Editing a minibinder against phosphoribosyl-ATP pyrophosphohydrolase

The binder covers a largely helical, hydrophobic surface, edged with polar and acidic residues, on phosphoribosyl-ATP pyrophosphohydrolase from Hyphomicrobiales. All structures and outcomes here are computed, not measured, so the predicted effects on binding may be mistaken.

Target sequence: MDTKPLNGEQALIEFIEKFEASRDPALWAKLIREELEEVEEAFADFIKELVDLGYVMMGFHAVTKTDKDVEDNIDEEMMAKVERFSDLLPFINMIFSGVGQRAFKAVHESNMSKLGDDGKPIRREDGKILKGPNYKAPDIRSLIWN

Starting binder, 72 residues: LNFFILFAYFYLVFTGNGENEEEVLEEAIEWNKRALRKYLKKKGNDDPEEAAEELEKKIKELAAEIKAFRQQ

Folding the sequences together gives this model.
């Protein structure tokens, strides 16, 4: 009998037999629903991080629009990290272009909620704006799935 | 290069609203070409204009693709 996990169906039969896993379809249906929930959450997190990336890129554009040392702040490490990412651009364009502006609005409103109780920003030593006590995380999941 | 295409992508997606597409595209092209030229010249590249022209072409293609996906 071929027990090699070279075939997806055979791999699952091997697992079920070796571990004496349940053969109850109701359990496997429940597991499917659980993994769908996790995929939905991971995808929403991915969309949120895409917005965060774009948000800081927009910030960079805003502060360098008048030729302020743009070339001194683009380094080879950053270029190398983006190189692999850009191969995904067609996929990103397909999944993000329709929801991106709405997701950006949600993240912008979330970022504007970072003010402290005195109505003033809280800053890290390097100047990054930190989350204040009234911070509200963006609800990206509802934008994508509901 | 790919880095500047990514900048243009987010700028086009976040700033375009269907009414300002021409202005937004012009700014995306202008800023990214200028940034690319400065970066390449700093790296000793003597022919930044060929790369800048290719970047403009790719940004225009990207804008059309974004519009198509938004209309679905």
């Amino acid at each position: 009998m071929d027990t090699k996990p070279l075939n997806g169906e055979q791999a699952l039969i091997e697992f079920i037999e070796k571990f004496e896993a349940s053969r109850d379809p109701a359990l496997w249906a429940k597991l499917i629903r659980e993994e769908l929930e996790e995929v939905e959450e991971a995808f929403a997190d991915f969309i949120k991080e895409l917005v965060d990336l774009g948000y800081v890129m927009m910030g960079f554009h805003a502060v360098t629009k008048t030729d302020k040392d743009v070339e001194d702040n683009i380094d080879e490490e950053m270029m190398a990290k983006v190189e692999r990412f850009s191969d995904l651009l067609p996929f990103i364009n397909m999944i993000f272009s329709g929801v991106g502006q709405r997701a950006f609005k949600a993240v912008h409103e979330s970022n504007m909620s970072k003010l402290g109780d005195d109505g003033k920003p809280i800053r890290r030593e390097d100047g990054k704006i930190l989350k204040g006590p009234n911070y509200k995380a963006p609800d990206i999941r509802s934008l994508i799935w509901n | 290069l790919n880095f500047f295409i990514l900048f243009a992508y987010f700028y086009l997606v976040f700033t375009g609203n269907g009414e300002n597409e021409e202005e937004v595209l012009e700014e995306a092209i202008e800023w990214n070409k200028r940034a690319l030229r400065k970066y390449l010249k700093k790296k000793g590249n003597d022919d930044p204009e060929e790369a800048a022209e290719e970047l403009e072409k790719k940004i225009k293609e990207l804008a059309a693709e974004i519009k198509a996906f938004r209309q679905q």

The binder's first helix lays aromatic side chains across target residues such as M57, V82 and F96. Its second helix runs past the target's H61 and the stretch from D67 to M79, while its third reaches N93 and M94. Every edit is to the binder. Each round is made from, and compared with, the working design, meaning the best so far.

What happens in round 1, with K42->F in the second helix?

Result: The design ranks far lower, and the edit is dropped. Binder K42 rests against target E71 and forms a salt bridge with D72; with phenylalanine, the complex cannot be modelled reliably. An uncharged ring probably suits this acidic edge poorly.

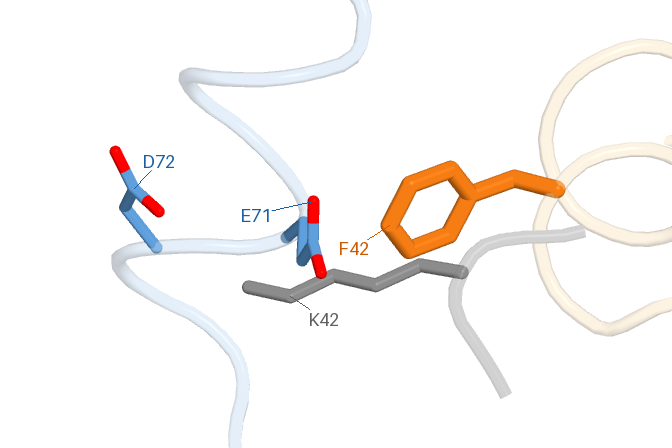
K42->F beside target E71 and D72, with the old side chain gray, the new one orange and target residues blue. Only one of the repeated predictions is pictured each time, with dashes for its possible hydrogen bonds; a bond that most other predictions lack is treated as absent in the text.

How does round 2 fare, pairing F14->I in the first helix with K42->R?

Result: The modelled interface deteriorates sharply, and neither edit stays. Binder F14 lies among target V51, G54, M58, F96, G100 and F104, but the variant has no dependable placement. Isoleucine may underfill that space, whereas arginine at least keeps the charge of K42. The two effects cannot be separated.

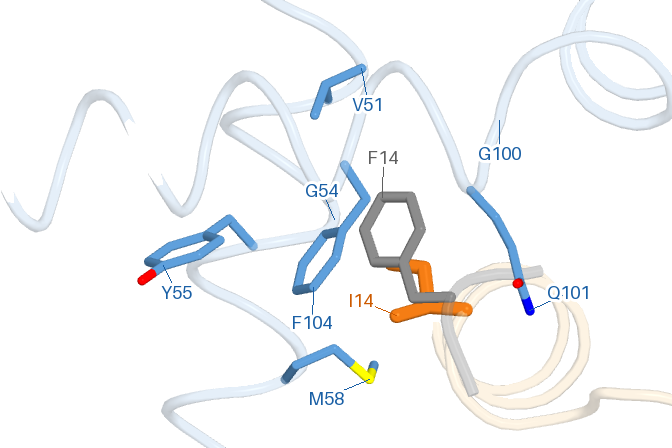
F14->I among target V51, G54, M58, G100 and F104.

In round 3, what follows from F7->Q in the first helix?

Result: The ranking is essentially unchanged, so F7 stays. The binder's ring touches target M57 and F60, while glutamine keeps only M57, suggesting that the ring is dispensable. Binder Y9 also switches its hydrogen bonding from target S97 to N93.

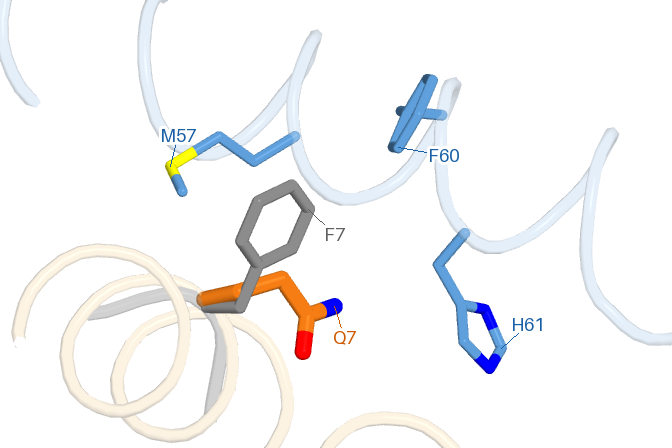
F7->Q near target M57, F60 and H61.

What does I5->V, also in the first helix, do in round 4?

Result: The modelled interface holds level, and the edit is not kept. Both side chains only graze target L89, so trimming a carbon plausibly costs little.

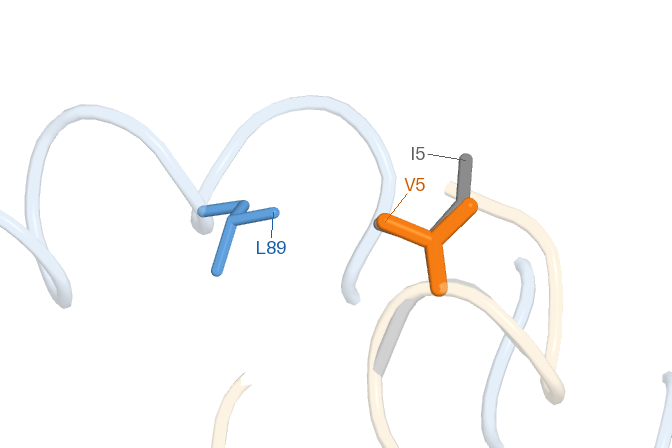
I5->V beside target L89.

Round 5 tries F69->T in the third helix; how does it compare?

Result: It ranks about the same, leaving the working design as it is. Binder F69 lies against target N93 and M94. Threonine gives up M94 but touches S97 and hydrogen-bonds to N93, apparently an even trade at this partly polar site.

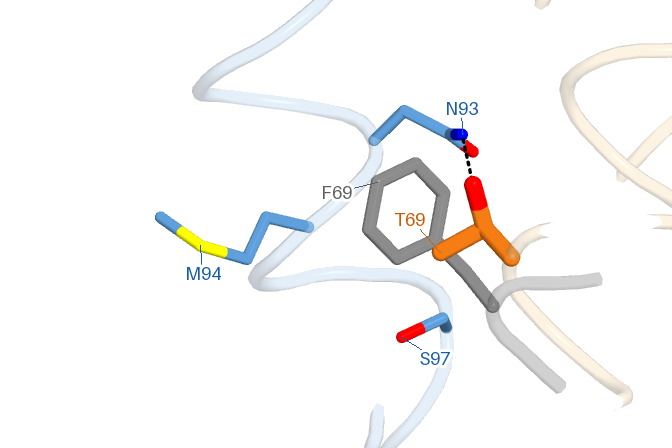
F69->T with target N93, M94 and S97.

What comes of F7->N together with F14->E in round 6?

Result: The pair ranks much lower and is discarded. No trustworthy complex emerges, so the new contacts are unknown. Since binder position 7 tolerates the similar glutamine, suspicion falls on placing a charge in the hydrophobic pocket that holds F14, though neither edit is tested alone.

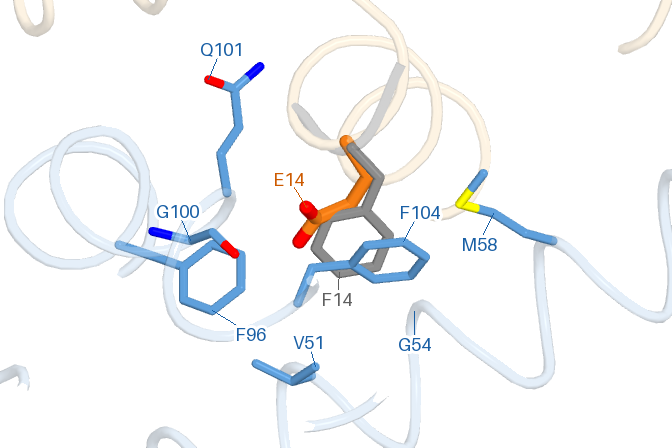
F14->E among target V51, G54, M58, F96 and F104.

Where does L62->M, in the third helix, leave the design in round 7?

Result: The modelled interface deteriorates, and L62 stays. This binder leucine just brushes target L89 and N93, and methionine makes no persistent contact. So small a loss explains little; leucine may instead help hold the binder's helices together.

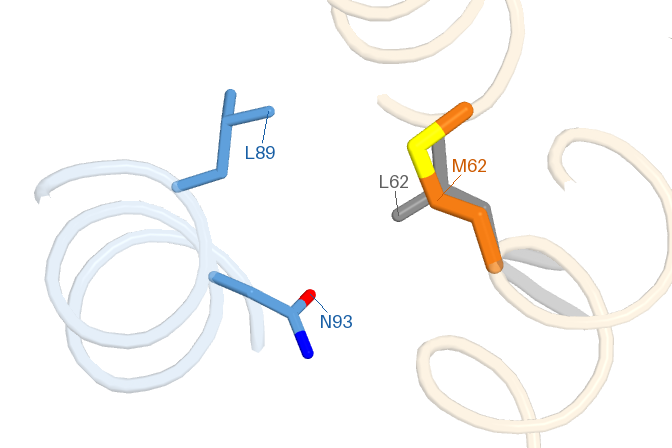
L62->M near target L89 and N93.

And E65->P, in the same helix, in round 8?

Result: This design ranks lower and is set aside. Binder E65 hydrogen-bonds to target N93, which proline only skims. Proline also lacks the backbone hydrogen that a helix needs, so local distortion may add to the cost.

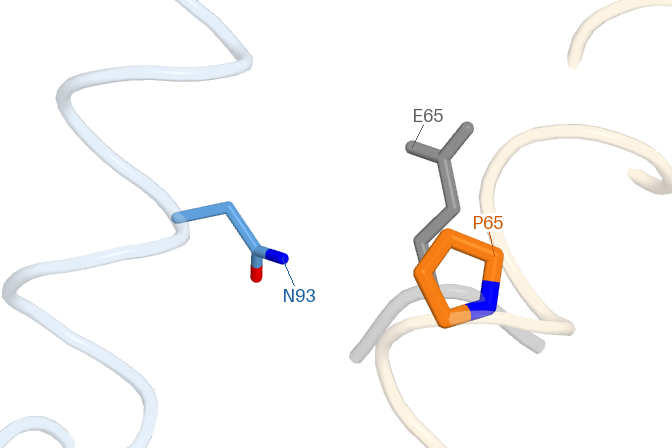
E65->P beside target N93.

What is the effect of F7->M in round 9?

Result: The modelled interface improves, and M7 enters the working design. Binder methionine keeps the contact with target M57 and reaches H61 in place of F60. A flexible, nonpolar chain may fit here better than either a rigid ring or polar glutamine.

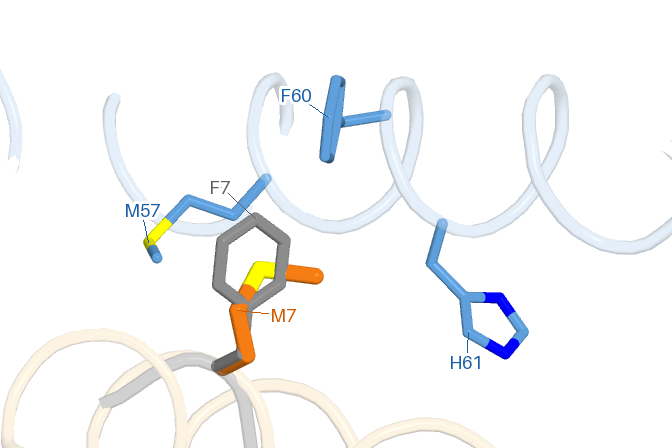
F7->M with target M57, F60 and H61.

How does the design respond to E27->N, in the second helix, in round 10?

Result: It ranks far lower, so E27 is retained. The binder's glutamate hydrogen-bonds to target H61, while the shorter, neutral asparagine holds no lasting contact. Binder F14 also loses its contact with target G100 and its backbone hydrogen bond to Q101, hinting that E27 helps position the whole binder.

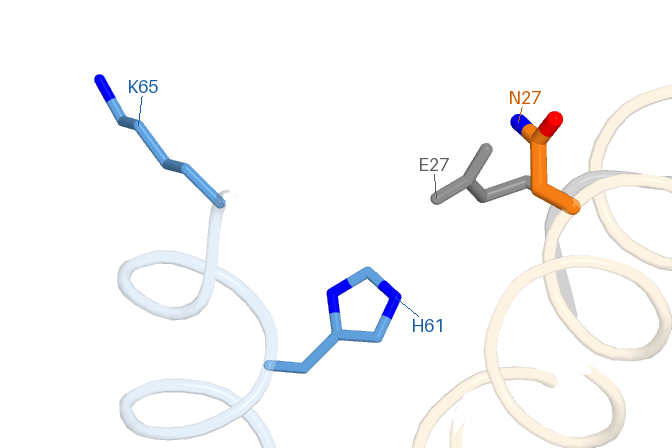
E27->N near target H61 and K65.

Round 11 makes the edit F10->L in the first helix; with what outcome?

Result: The modelled interface deteriorates severely, and the edit is abandoned. Binder F10 sits among target L50, L53, G54, M57 and F96, whereas the leucine variant cannot be placed with confidence. Glycine has no side chain, so G54 probably leaves a hollow that a broad ring fills better.

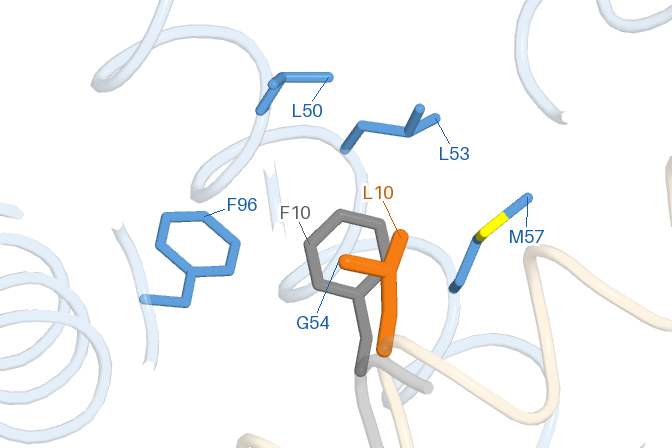
F10->L among target L50, L53, G54, M57 and F96.

What about L6->I, one helical turn away, in round 12?

Result: The design falls much lower in the ranking, and L6 stays. Binder leucine touches target M57 and F85; isoleucine keeps both and adds V82, so local contacts do not explain the fall. Branching next to the backbone may shift the helix, as the hydrogen bonds from binder F14 to target Q101 and binder E65 to target N93 disappear.

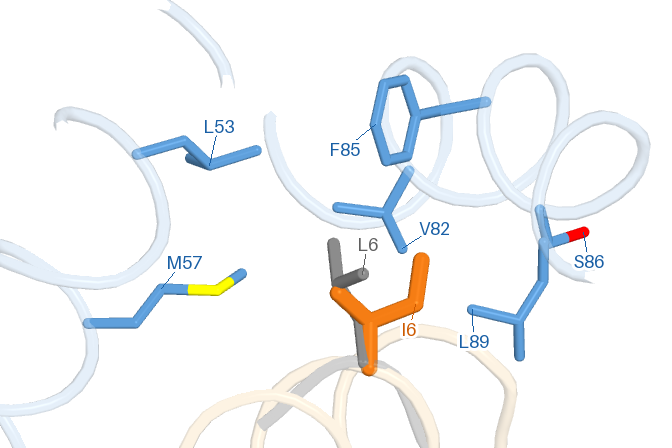
L6->I with target M57, V82 and F85.

What does round 13 show for Y9->K in the first helix?

Result: It ranks far lower and is not adopted. Binder Y9 lies against target L89, I92, N93 and F96 and hydrogen-bonds to S97. With lysine, the prediction finds no reliable arrangement, plausibly because a charged chain replaces a ring on a mostly nonpolar patch.

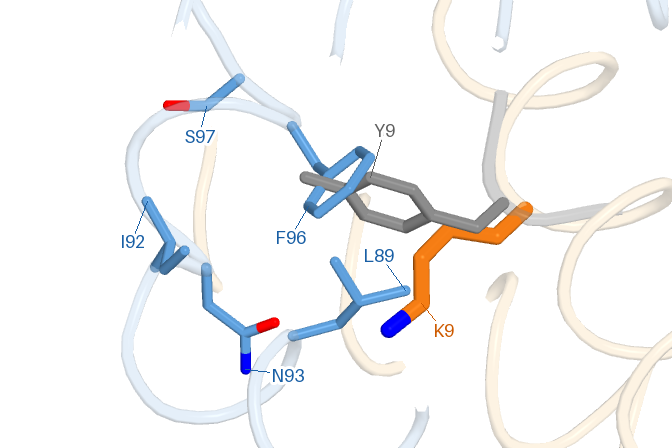
Y9->K with target L89, I92, N93, F96 and S97.

How does F3->Q, near the start of that helix, do in round 14?

Result: A large deterioration of the modelled interface follows, so F3 remains. The binder's ring nestles among target M57, F60, I74, M78, M79 and V82, of which glutamine keeps only M79 and V82. This hydrophobic pocket appears to need a bulky, nonpolar occupant.

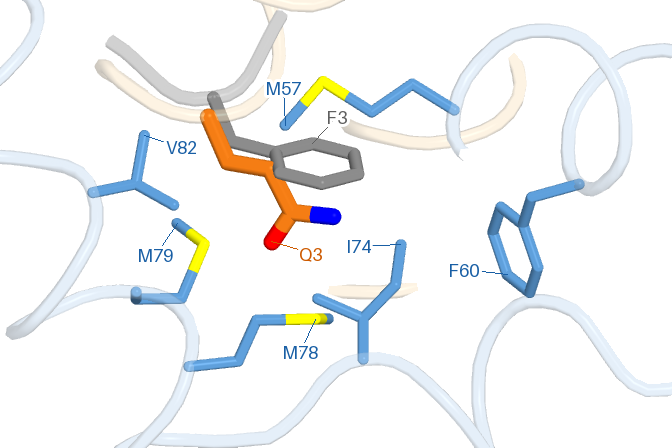
F3->Q among target M57, F60, I74, M78, M79 and V82.

In round 15, what results from N2->A in the first helix plus G16->M in the loop after it?

Result: The design ranks higher, and both edits are carried forward. Binder N2 hydrogen-bonds to target S86, whereas alanine settles against V82 and E83. The backbone of binder G16 hydrogen-bonds to target Q101, which methionine merely grazes. Snugger packing or alanine's liking for helices might outweigh the lost bonds, but neither edit can be credited alone.

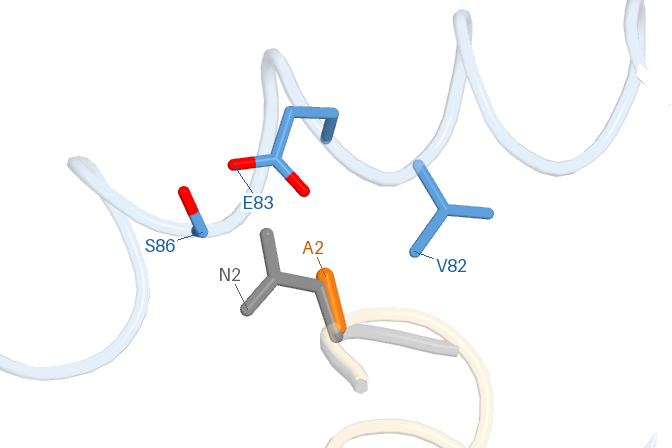
N2->A near target V82, E83 and S86.

What happens with K38->A, in the second helix, in round 16?

Result: The modelled interface improves, and A38 joins the working design. Binder K38 touches target V70 and E71 without a salt bridge; alanine touches D67 and V70. The shorter side chain may let the helix settle, since binder F4 gains contact with target M79 and binder Y39 with D75. Binder M7 no longer touches target H61, so that contact seems optional.

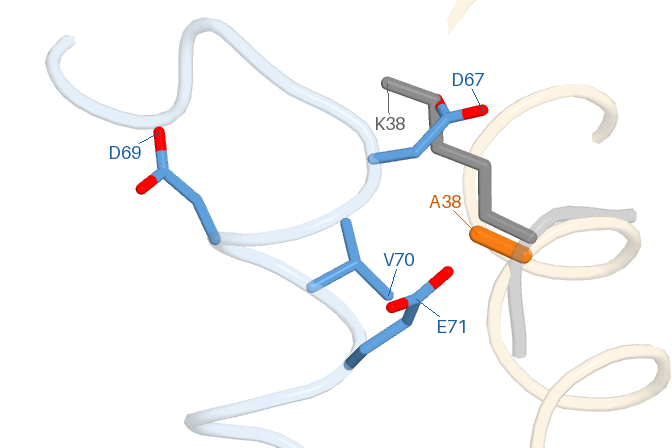
K38->A with target D67, V70 and E71.

Round 17 combines Y9->L with W31->Y in the second helix; how does it rank?

Result: It ranks lower, and both edits are dropped. At binder position 9, leucine keeps target I92 and N93 but loses L89, F96 and the hydrogen bond to S97. At position 31, tyrosine keeps target H61 and hydrogen-bonds to T64 but loses the tryptophan's contact with F60. Both smaller side chains cover less surface, and either could be responsible.

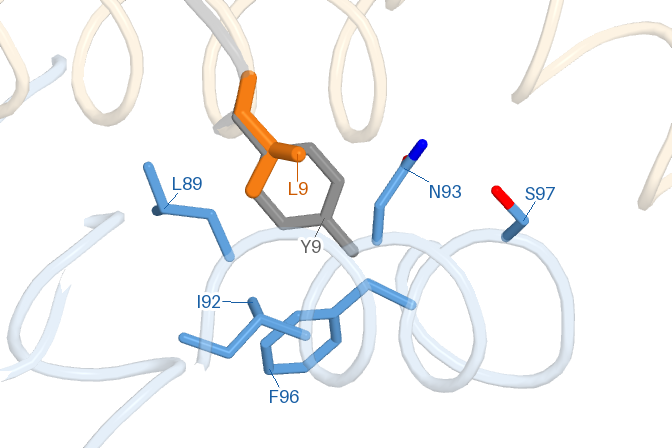
Y9->L with target L89, I92, N93, F96 and S97.

What does V13->W, in the first helix, bring in round 18?

Result: The modelled interface deteriorates markedly, and V13 stays. Binder valine fits against target F96 and G100. Tryptophan keeps F96 but leaves G100, touching S97 and hydrogen-bonding to N93. Its bulk probably crowds the helix, as binder Y11 loses target M58 and binder F14 loses V51.

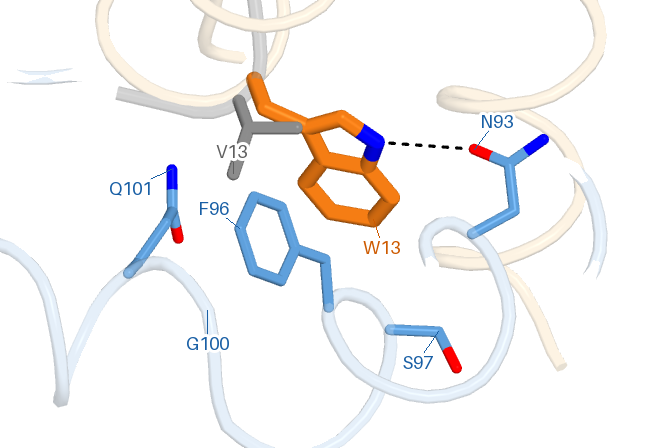
V13->W near target N93, F96, S97 and G100.

The best design overall comes from round 16 and carries N2->A, F7->M, G16->M and K38->A. It ranks far higher than the start, and its interface is predicted with confidence.

Final binder: LAFFILMAYFYLVFTMNGENEEEVLEEAIEWNKRALRAYLKKKGNDDPEEAAEELEKKIKELAAEIKAFRQQ

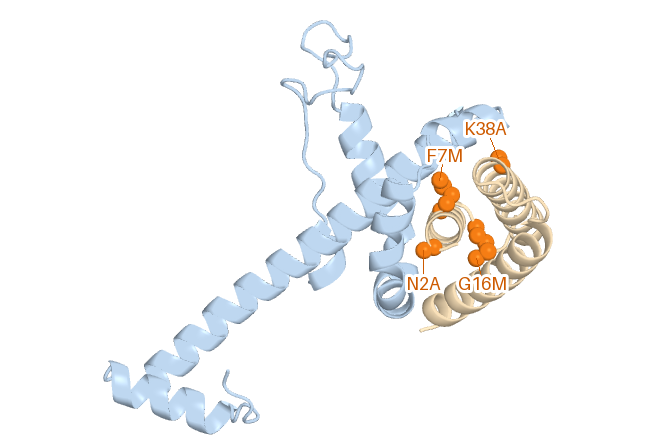
The final complex, with the target pale blue, the binder pale orange and side chains that differ from the start as orange spheres.

What does this target want from a binder? The predictions favor a first helix with aromatic anchors: F3 in the pocket around target M78 and V82, F10 over G54, and Y9 against I92 and F96. Binder F14, near target F104, looks like another anchor, although it is only edited in pairs. Between the anchors, shape matters: the models prefer leucine at binder position 6, flexible methionine at 7 and compact valine at 13.

Around that core, they favor binder E27 reaching target H61, E65 reaching N93, K42 beside the acidic E71 and D72, L62 left in place and a small alanine at 38. A2 and M16 are supported only together, while positions 5 and 69 tolerate the smaller residues tried. The predictions argue against shrinking the anchors or making them polar or charged, and against isoleucine at 6, great bulk at 13, a nonpolar ring at 42 and proline at 65.